The target is an archease domain-containing protein from Chloroflexota bacteria. The site in question combines a helical surface, where charged and aromatic side chains sit side by side, with neighboring strands and loops that offer two phenylalanines and some exposed backbone.

Target sequence: MISELAGYREVEHTADWELEVWATDMPGLLEQAARGMSLLSGMKLFPEPRLVRSLTLQAFDYETLIVKFLSELLYYAEQEGVGFDKFQLNMDGYDLQAELEGAPLASLDKEIKAVTFHRLAVHQTDGKLWMNVVFDV

Starting binder, 70 residues long: MKGRQLVYRELYDGLYAGARKAREQGNEELLEEIFRIAREEYEKNKRYFPEKTFQEALEHVERKYREVHR

This is the structural model for those sequences.
Amino acid sequence: MISELAGYREVEHTADWELEVWATDMPGLLEQAARGMSLLSGMKLFPEPRLVRSLTLQAFDYETLIVKFLSELLYYAEQEGVGFDKFQLNMDGYDLQAELEGAPLASLDKEIKAVTFHRLAVHQTDGKLWMNVVFDV
Amino acid sequence: MKGRQLVYRELYDGLYAGARKAREQGNEELLEEIFRIAREEYEKNKRYFPEKTFQEALEHVERKYREVHR
């Protein structure tokens, strides 16, 4: 779901992969970043079984929370062979409680090695939050 | 053997939890110890960590600490 209020866009012409991400609040920004990362990696899920994972994260600021959250999704793909396409995210400051729903991975086109801090900053403009996220592949 | 993302999780958990506590306390000595520990873990796991990614993480945390305790 990509709209003026929330979405993501691949930024072309880089050696690394880059997303532009926007939303009206931090939970939305995290969700759109997760969906964009899945698109870039070419994530495909089996239709079943559906599964849910819960996680709680504590971070230092919004940018470290973003990196930590996306890195957890990479962790689940690497260690459990699962990916997620539904997100319930609740925040208190820099603490996140997440309920993630997904399924076993059917395939990934390319492995993302790391979520980076390269020029990572959350901006607020026009009543929206914006950021660019760079991935090392 | 550890996977790449497990190494990231363990290092980032320690770094961010420690740095958050150091910032709350204004405890620069704790921050320096957290960075020392993070660098030790980086050195043990270099094959998983692009050096640029690790350095940018430390620089980000230090910058945000200094914004509060300049």
């Amino acid at each position: 779901m990509i709209s003026e209020l929330a979405g993501y866009r691949e930024v072309e012409h880089t050696a690394d992969w880059e997303l532009e991400v926007w939303a009206t609040d931090m939970p939305g920004l995290l969700e759109q970043a997760a969906r964009g990362m899945s698109l870039l990696s070419g994530m495909k899920l089996f239709p079943e079984p559906r599964l849910v994972r819960s996680l709680t994260l504590q971070a230092f600021d919004y940018e470290t929370l973003i990196v930590k959250f996306l890195s957890e999704l990479l962790y689940y793909a690497e260690q459990e062979g699962v990916g997620f396409d539904k997100f319930q995210l609740n925040m208190d400051g820099y603490d996140l409680q997440a309920e993630l729903e997904g399924a076993p991975l059917a395939s990934l086109d390319k492995e993302i090695k790391a979520v980076t801090f390269h020029r990572l900053a959350v901006h607020q403009t026009d009543g929206k939050l914006w950021m660019n996220v760079v991935f090392d592949v | 053997m550890k996977g790449r993302q497990l190494v990231y999780r363990e290092l980032y958990d320690g770094l961010y939890a420690g740095a958050r506590k150091a910032r709350e306390q204004g405890n620069e000595e704790l921050l320096e110890e957290i960075f020392r520990i993070a660098r030790e873990e980086y050195e043990k796991n270099k094959r998983y960590f692009p050096e640029k990614t690790f350095q940018e993480a430390l620089e980000h945390v230090e910058r945000k600490y200094r914004e509060v305790h300049r």

All the structures and binding outcomes here came from computation, and none was measured.

The starting binder laid its first helix across the site, from the target's Glu78 and Tyr75 at one end to its Phe60 at the other. The binder's third helix met the target loops carrying Asp61, Phe117 and His118. Each candidate was made from the best design so far, called the template, and compared with it.

The first candidate carried R9E, and judged against the template, its predicted hold on the target was far looser. The binder's Arg9, in the first helix, had formed a salt bridge with target Glu72 while lying against Tyr75. Glutamate would put a negative charge opposite another, so repulsion is a reasonable inference, though the variant could not be placed reliably on the target.

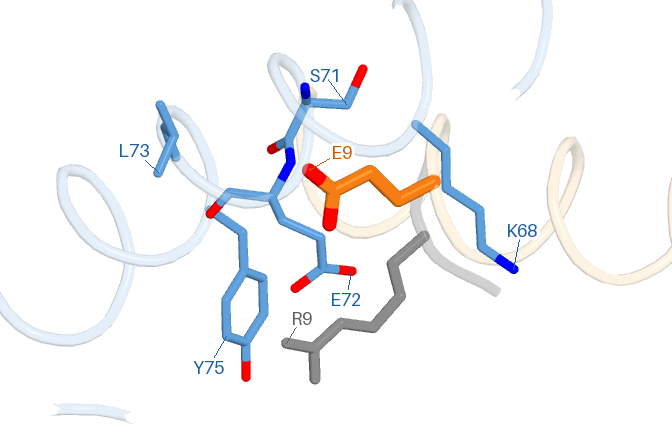
R9E laid onto the earlier pose, with the old side chain gray, the new one orange, and target Lys68, Ser71, Glu72, Leu73 and Tyr75 blue. Each close-up shows one of several predicted models, with close polar atoms joined by dashes; the text goes by what most predictions agree on, which may be fewer bonds.

Next came H60M, predicted to bind much more loosely than the template. From the third helix, the binder's His60 had hydrogen-bonded to target Asp61 and nestled against Glu63 and Phe117. Methionine offers neither a ring nor a comparable hydrogen bond, which may be why no trustworthy complex emerged.

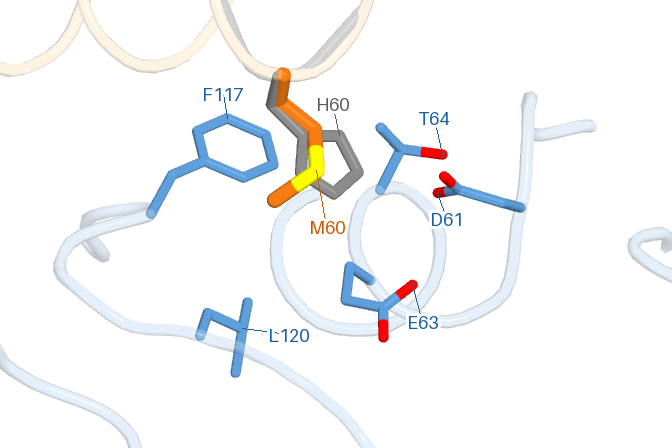
H60M among target Asp61, Glu63, Thr64 and Phe117.

Relative to the template, H60P seemed in the model to strongly disfavor complex formation. Again the binder's placement was uncertain. Besides giving up the histidine's interactions, proline lacks the backbone NH that a helix relies on, so it may also have distorted the third helix.

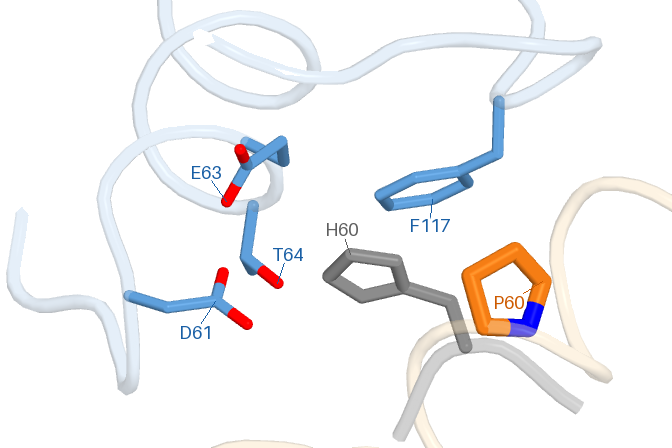
H60P beside target Asp61, Glu63, Thr64 and Phe117.

Pairing R23Y with H60I likely disfavored complex formation, by a large computed margin. The binder's Arg23, late in the first helix, had rested on target Phe60 and hydrogen-bonded to its backbone. There was no dependable structure in which to inspect either replacement. The two changes cannot be separated, although the result matched the other losses of binder His60.

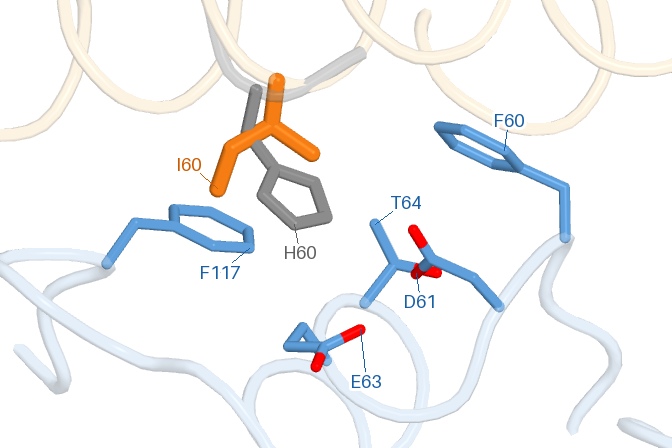
H60I with target Phe60, Asp61, Glu63, Thr64 and Phe117.

With P50I, the predicted hold on the target was firmer than the template's. The binder's Pro50, in the loop before the third helix, had only grazed target Asp136. Isoleucine settled against both Asp136 and Lys113, suggesting that its branched side chain filled space at the edge of the interface. Even charged residues have carbon stretches that a hydrophobic neighbor can cover. This candidate became the template.

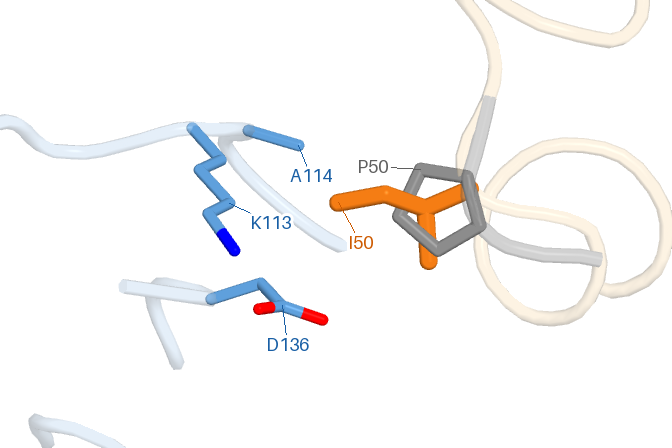
P50I near target Lys113, Ala114 and Asp136.

T53Y came out as probably indistinguishable from the template in predicted binding. The binder's Thr53, in the third helix, had been brushing target Ala114, Val115 and Thr116. Tyrosine reached further, hydrogen-bonding to target Asp16 and contacting Thr116, His118 and Asp136, but binder Ile50 lost its own contact with Asp136. Gain and loss may have canceled, and the template kept threonine.

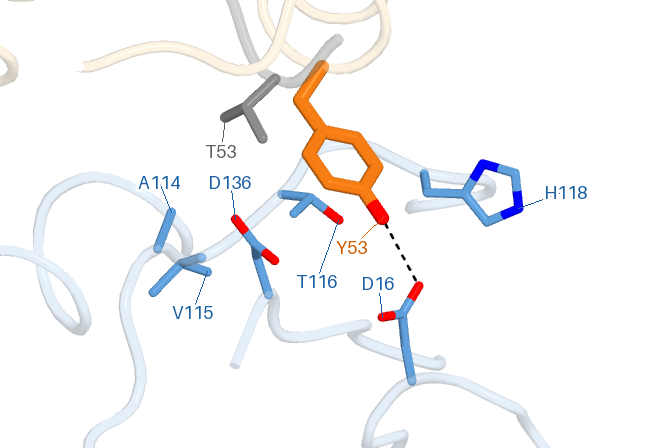
T53Y with target Asp16, Ala114, Val115, Thr116, His118 and Asp136.

Together, R20L and K52N appeared to disfavor the modelled complex relative to the template. In the first helix, binder Arg20 had made a salt bridge with target Asp95 and a hydrogen bond to the backbone of Ala59. Leucine traded both for simple contact with Ala59 and Phe60. In the third helix, binder Lys52 had just reached target His118, whereas asparagine found no lasting partner. The lost arginine bonds are a plausible cause, but neither change was tried alone.

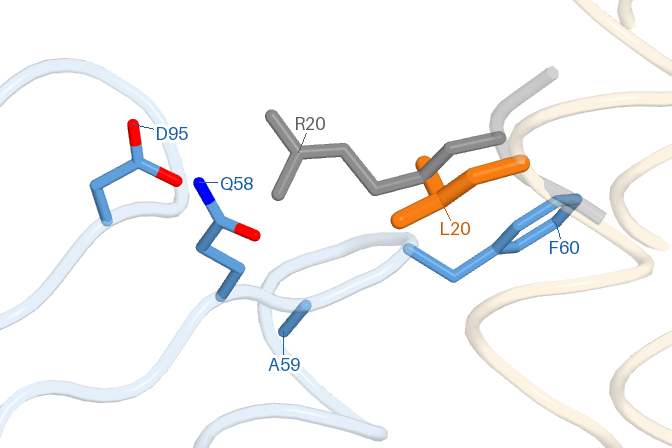
R20L facing target Gln58, Ala59, Phe60 and Asp95.

The combination of R9K and K52L was predicted to weigh heavily against complex formation. Binder Lys9 preserved both the salt bridge to target Glu72 and the contact with Tyr75, while binder Leu52 gave up only a faint touch on target His118. These contacts do not explain so large a drop. Arginine's flat guanidinium group may suit an acid beside an aromatic ring better than lysine's amine does, but K52L could also have contributed.

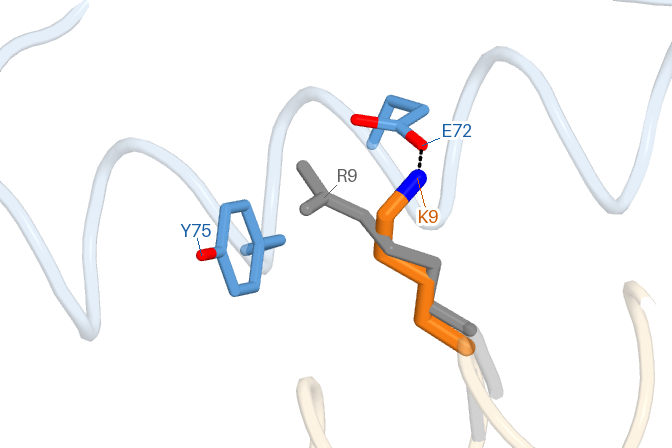
R9K next to target Glu72 and Tyr75.

Set against the template, the E56S candidate had a looser predicted grip. The binder's Glu56, in the third helix, had hydrogen-bonded to both the side chain and the backbone of target His118. Serine bonded to the backbone of Phe117 and His118 and touched both residues, but no longer bonded to the histidine ring. Perhaps that link, well suited to a carboxylate, was worth more than the added backbone bond.

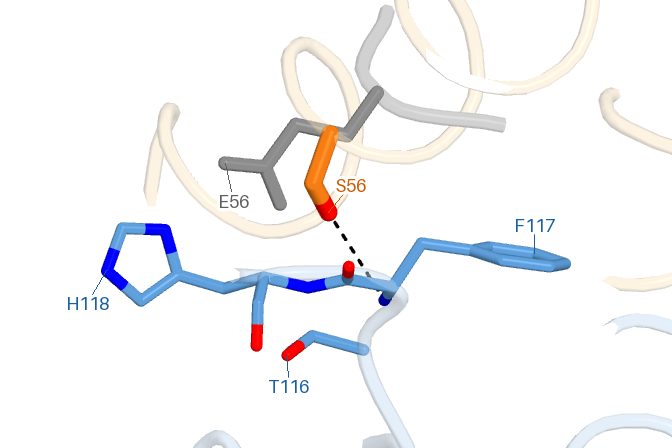
E56S alongside target Thr116, Phe117 and His118.

Then came L6I with E56K, expected to bind far more loosely than the template. At binder position 6, in the first helix, isoleucine leaned on target Tyr75 as leucine had. Binder Lys56 lost the hydrogen bonds to target His118 and merely skimmed Phe117. A charged lysine side chain cannot accept hydrogen bonds as glutamate does, making it the likelier culprit, though the pairing leaves that open.

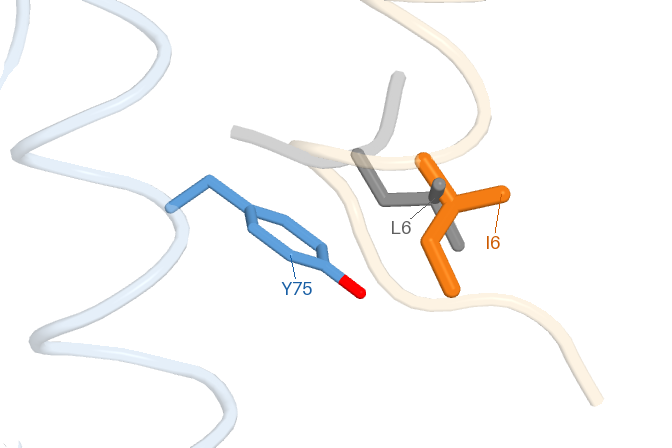
L6I against target Tyr75.

Relative to the template, Q5L seemed in the model to strongly favor complex formation. Near the start of the first helix, binder Gln5 had contacted target Leu74, Tyr75 and Glu78, with hydrogen bonds from its own backbone to Glu78 and from its side chain to the backbone of Lys113. Leucine instead sat against target Glu72, Tyr75 and Tyr76, and the binder shifted.

In the new pose, binder Arg4 left target Lys113 and exchanged its backbone hydrogen bond to Glu78 for a salt bridge. Binder Tyr8 met target Ser71, while binder Leu6 came off Tyr75. Leucine plausibly suited the two tyrosines, although the benefit could have come from the whole rearrangement. Q5L joined P50I in the template.

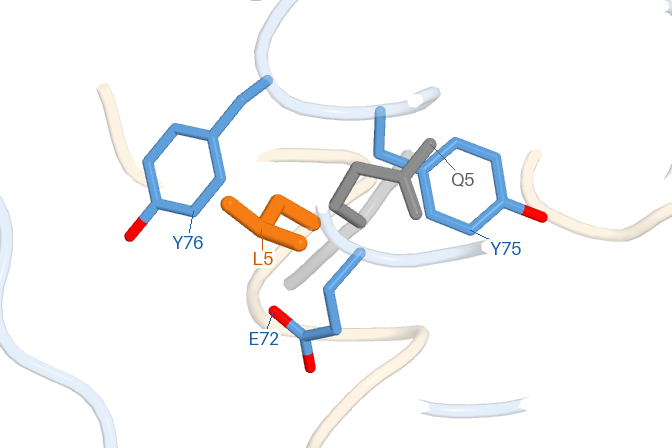
Q5L with target Glu72, Tyr75 and Tyr76, the old binder laid onto the new pose.

A19W likely disfavored complex formation, and the computed penalty was large. The binder's Ala19, in the first helix, had sat against target Phe60. Tryptophan touched the same residue, but the pose moved, and binder Arg4 lost its salt bridge to target Glu78 four helical turns away. The bulky ring probably did not fit where a methyl group had allowed a close approach.

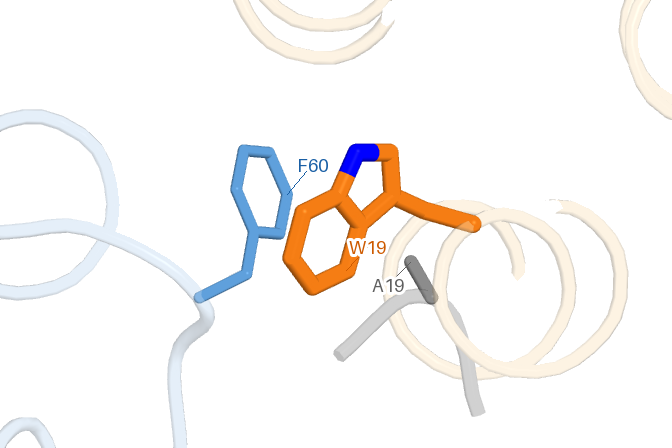
A19W beside target Phe60.

Judged against the template, the E56M candidate's modelled hold was far weaker. In this template, binder Glu56 lay against target Phe117 and hydrogen-bonded to its backbone. With methionine, no convincing bound arrangement was found. Taken with serine and lysine, this suggests that the target loop preferred a partner with glutamate's reach and strong ability to accept hydrogen bonds.

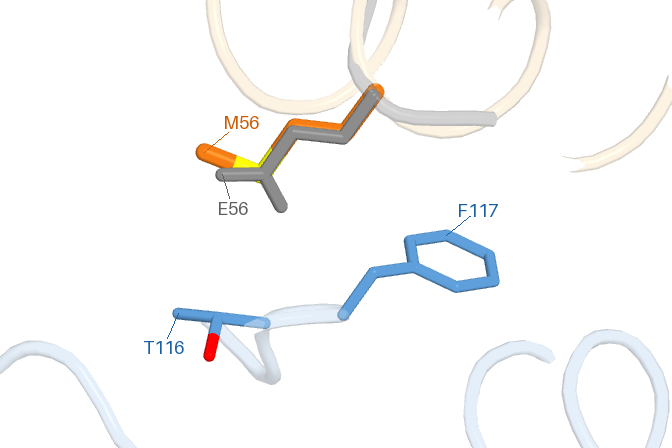
E56M laid onto the earlier pose, near target Thr116 and Phe117.

Another candidate combined L5Q with R23I and was predicted to bind more tightly than the template. The pose shifted as the restored binder Gln5 regained its contacts with target Leu74, Tyr75, Glu78 and Lys113, and binder Arg4 returned to Lys113 as well. Binder Ile23 gave up arginine's hydrogen bond to the backbone of target Phe60 but stayed against that residue, a natural partner for a hydrophobic side chain.

This candidate became the template. Because L5Q undid Q5L, it differed from the earlier P50I template only by R23I, which indirectly credits the isoleucine. Leu5 and Ile23 were never tried together.

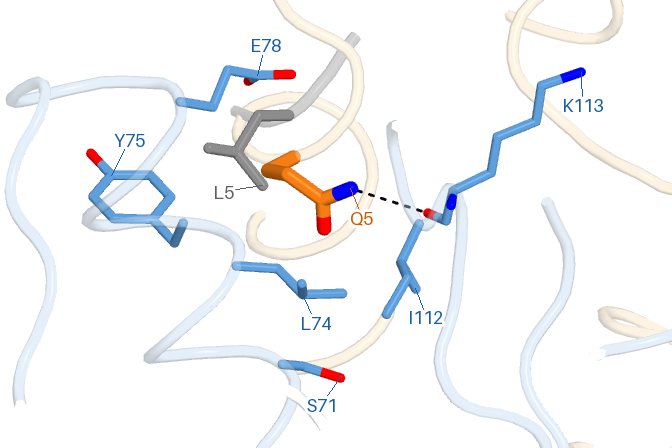
L5Q with target Leu74, Tyr75, Glu78 and Lys113, the old binder laid onto the new pose.

Compared with the template, K52H seemed to leave predicted complex formation unaffected. Binder Lys52 had made glancing contact with target His118, and histidine made an equally slight one with Asp136. Neither side chain appeared to contribute much at the interface, and lysine stayed.

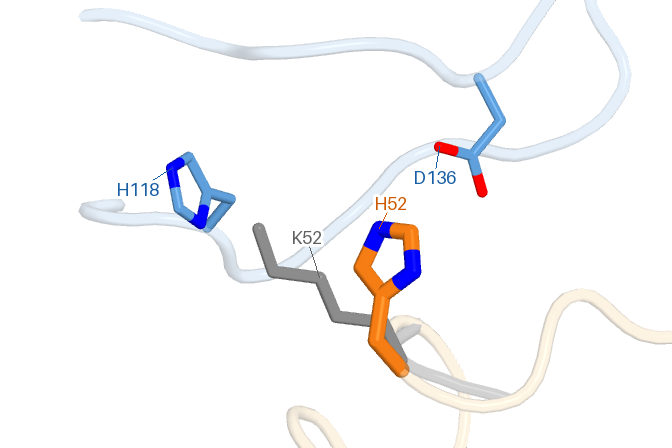
K52H near target His118 and Asp136.

R9V was computed to disfavor complex formation sharply. Binder Val9 fitted against target Ser71, Glu72 and Tyr75, but could not replace arginine's salt bridge. Elsewhere, binder Tyr12 gained contact with target Val67 and Ser71, while binder Thr53 lost a hydrogen bond to target Asp136. Covering Glu72 without supplying an opposite charge may have been costly, and the change was not kept.

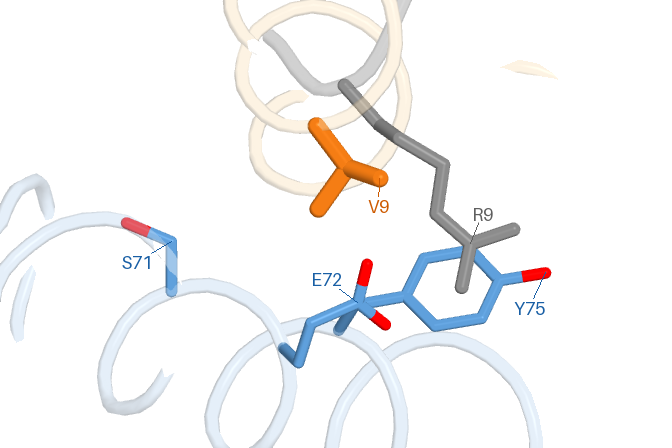
R9V among target Ser71, Glu72 and Tyr75.

The best design overall carried P50I and R23I, and its predicted binding was far better than that of the start.

Final sequence: MKGRQLVYRELYDGLYAGARKAIEQGNEELLEEIFRIAREEYEKNKRYFIEKTFQEALEHVERKYREVHR

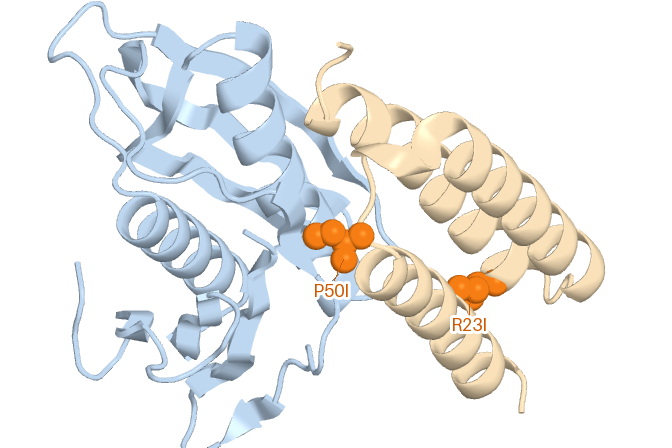
The whole final complex, with the target pale blue, the binder pale orange, and the side chains that differ from the start as orange spheres.

For this target, the predictions favored a binder with three polar anchors: Arg9 against target Glu72 and Tyr75, Glu56 at the target's Phe117 and His118 loop, and His60 between target Asp61 and Phe117. Every candidate that replaced one of them fared worse. Binder Arg20, paired with target Asp95, also looked worth keeping, though that evidence came from a double change.

Around those anchors, the predictions favored medium-sized hydrophobic side chains, with binder Ile23 on target Phe60 and binder Ile50 by target Asp136. Binder position 5 accommodated glutamine or leucine in different poses, with leucine preferred when Arg23 was present, while histidine at 52 and tyrosine at 53 brought no gain. The things to avoid were reversing the charge at binder position 9 or 56, swapping a polar anchor for a hydrophobic residue or proline, and crowding target Phe60 with a large ring in place of binder Ala19.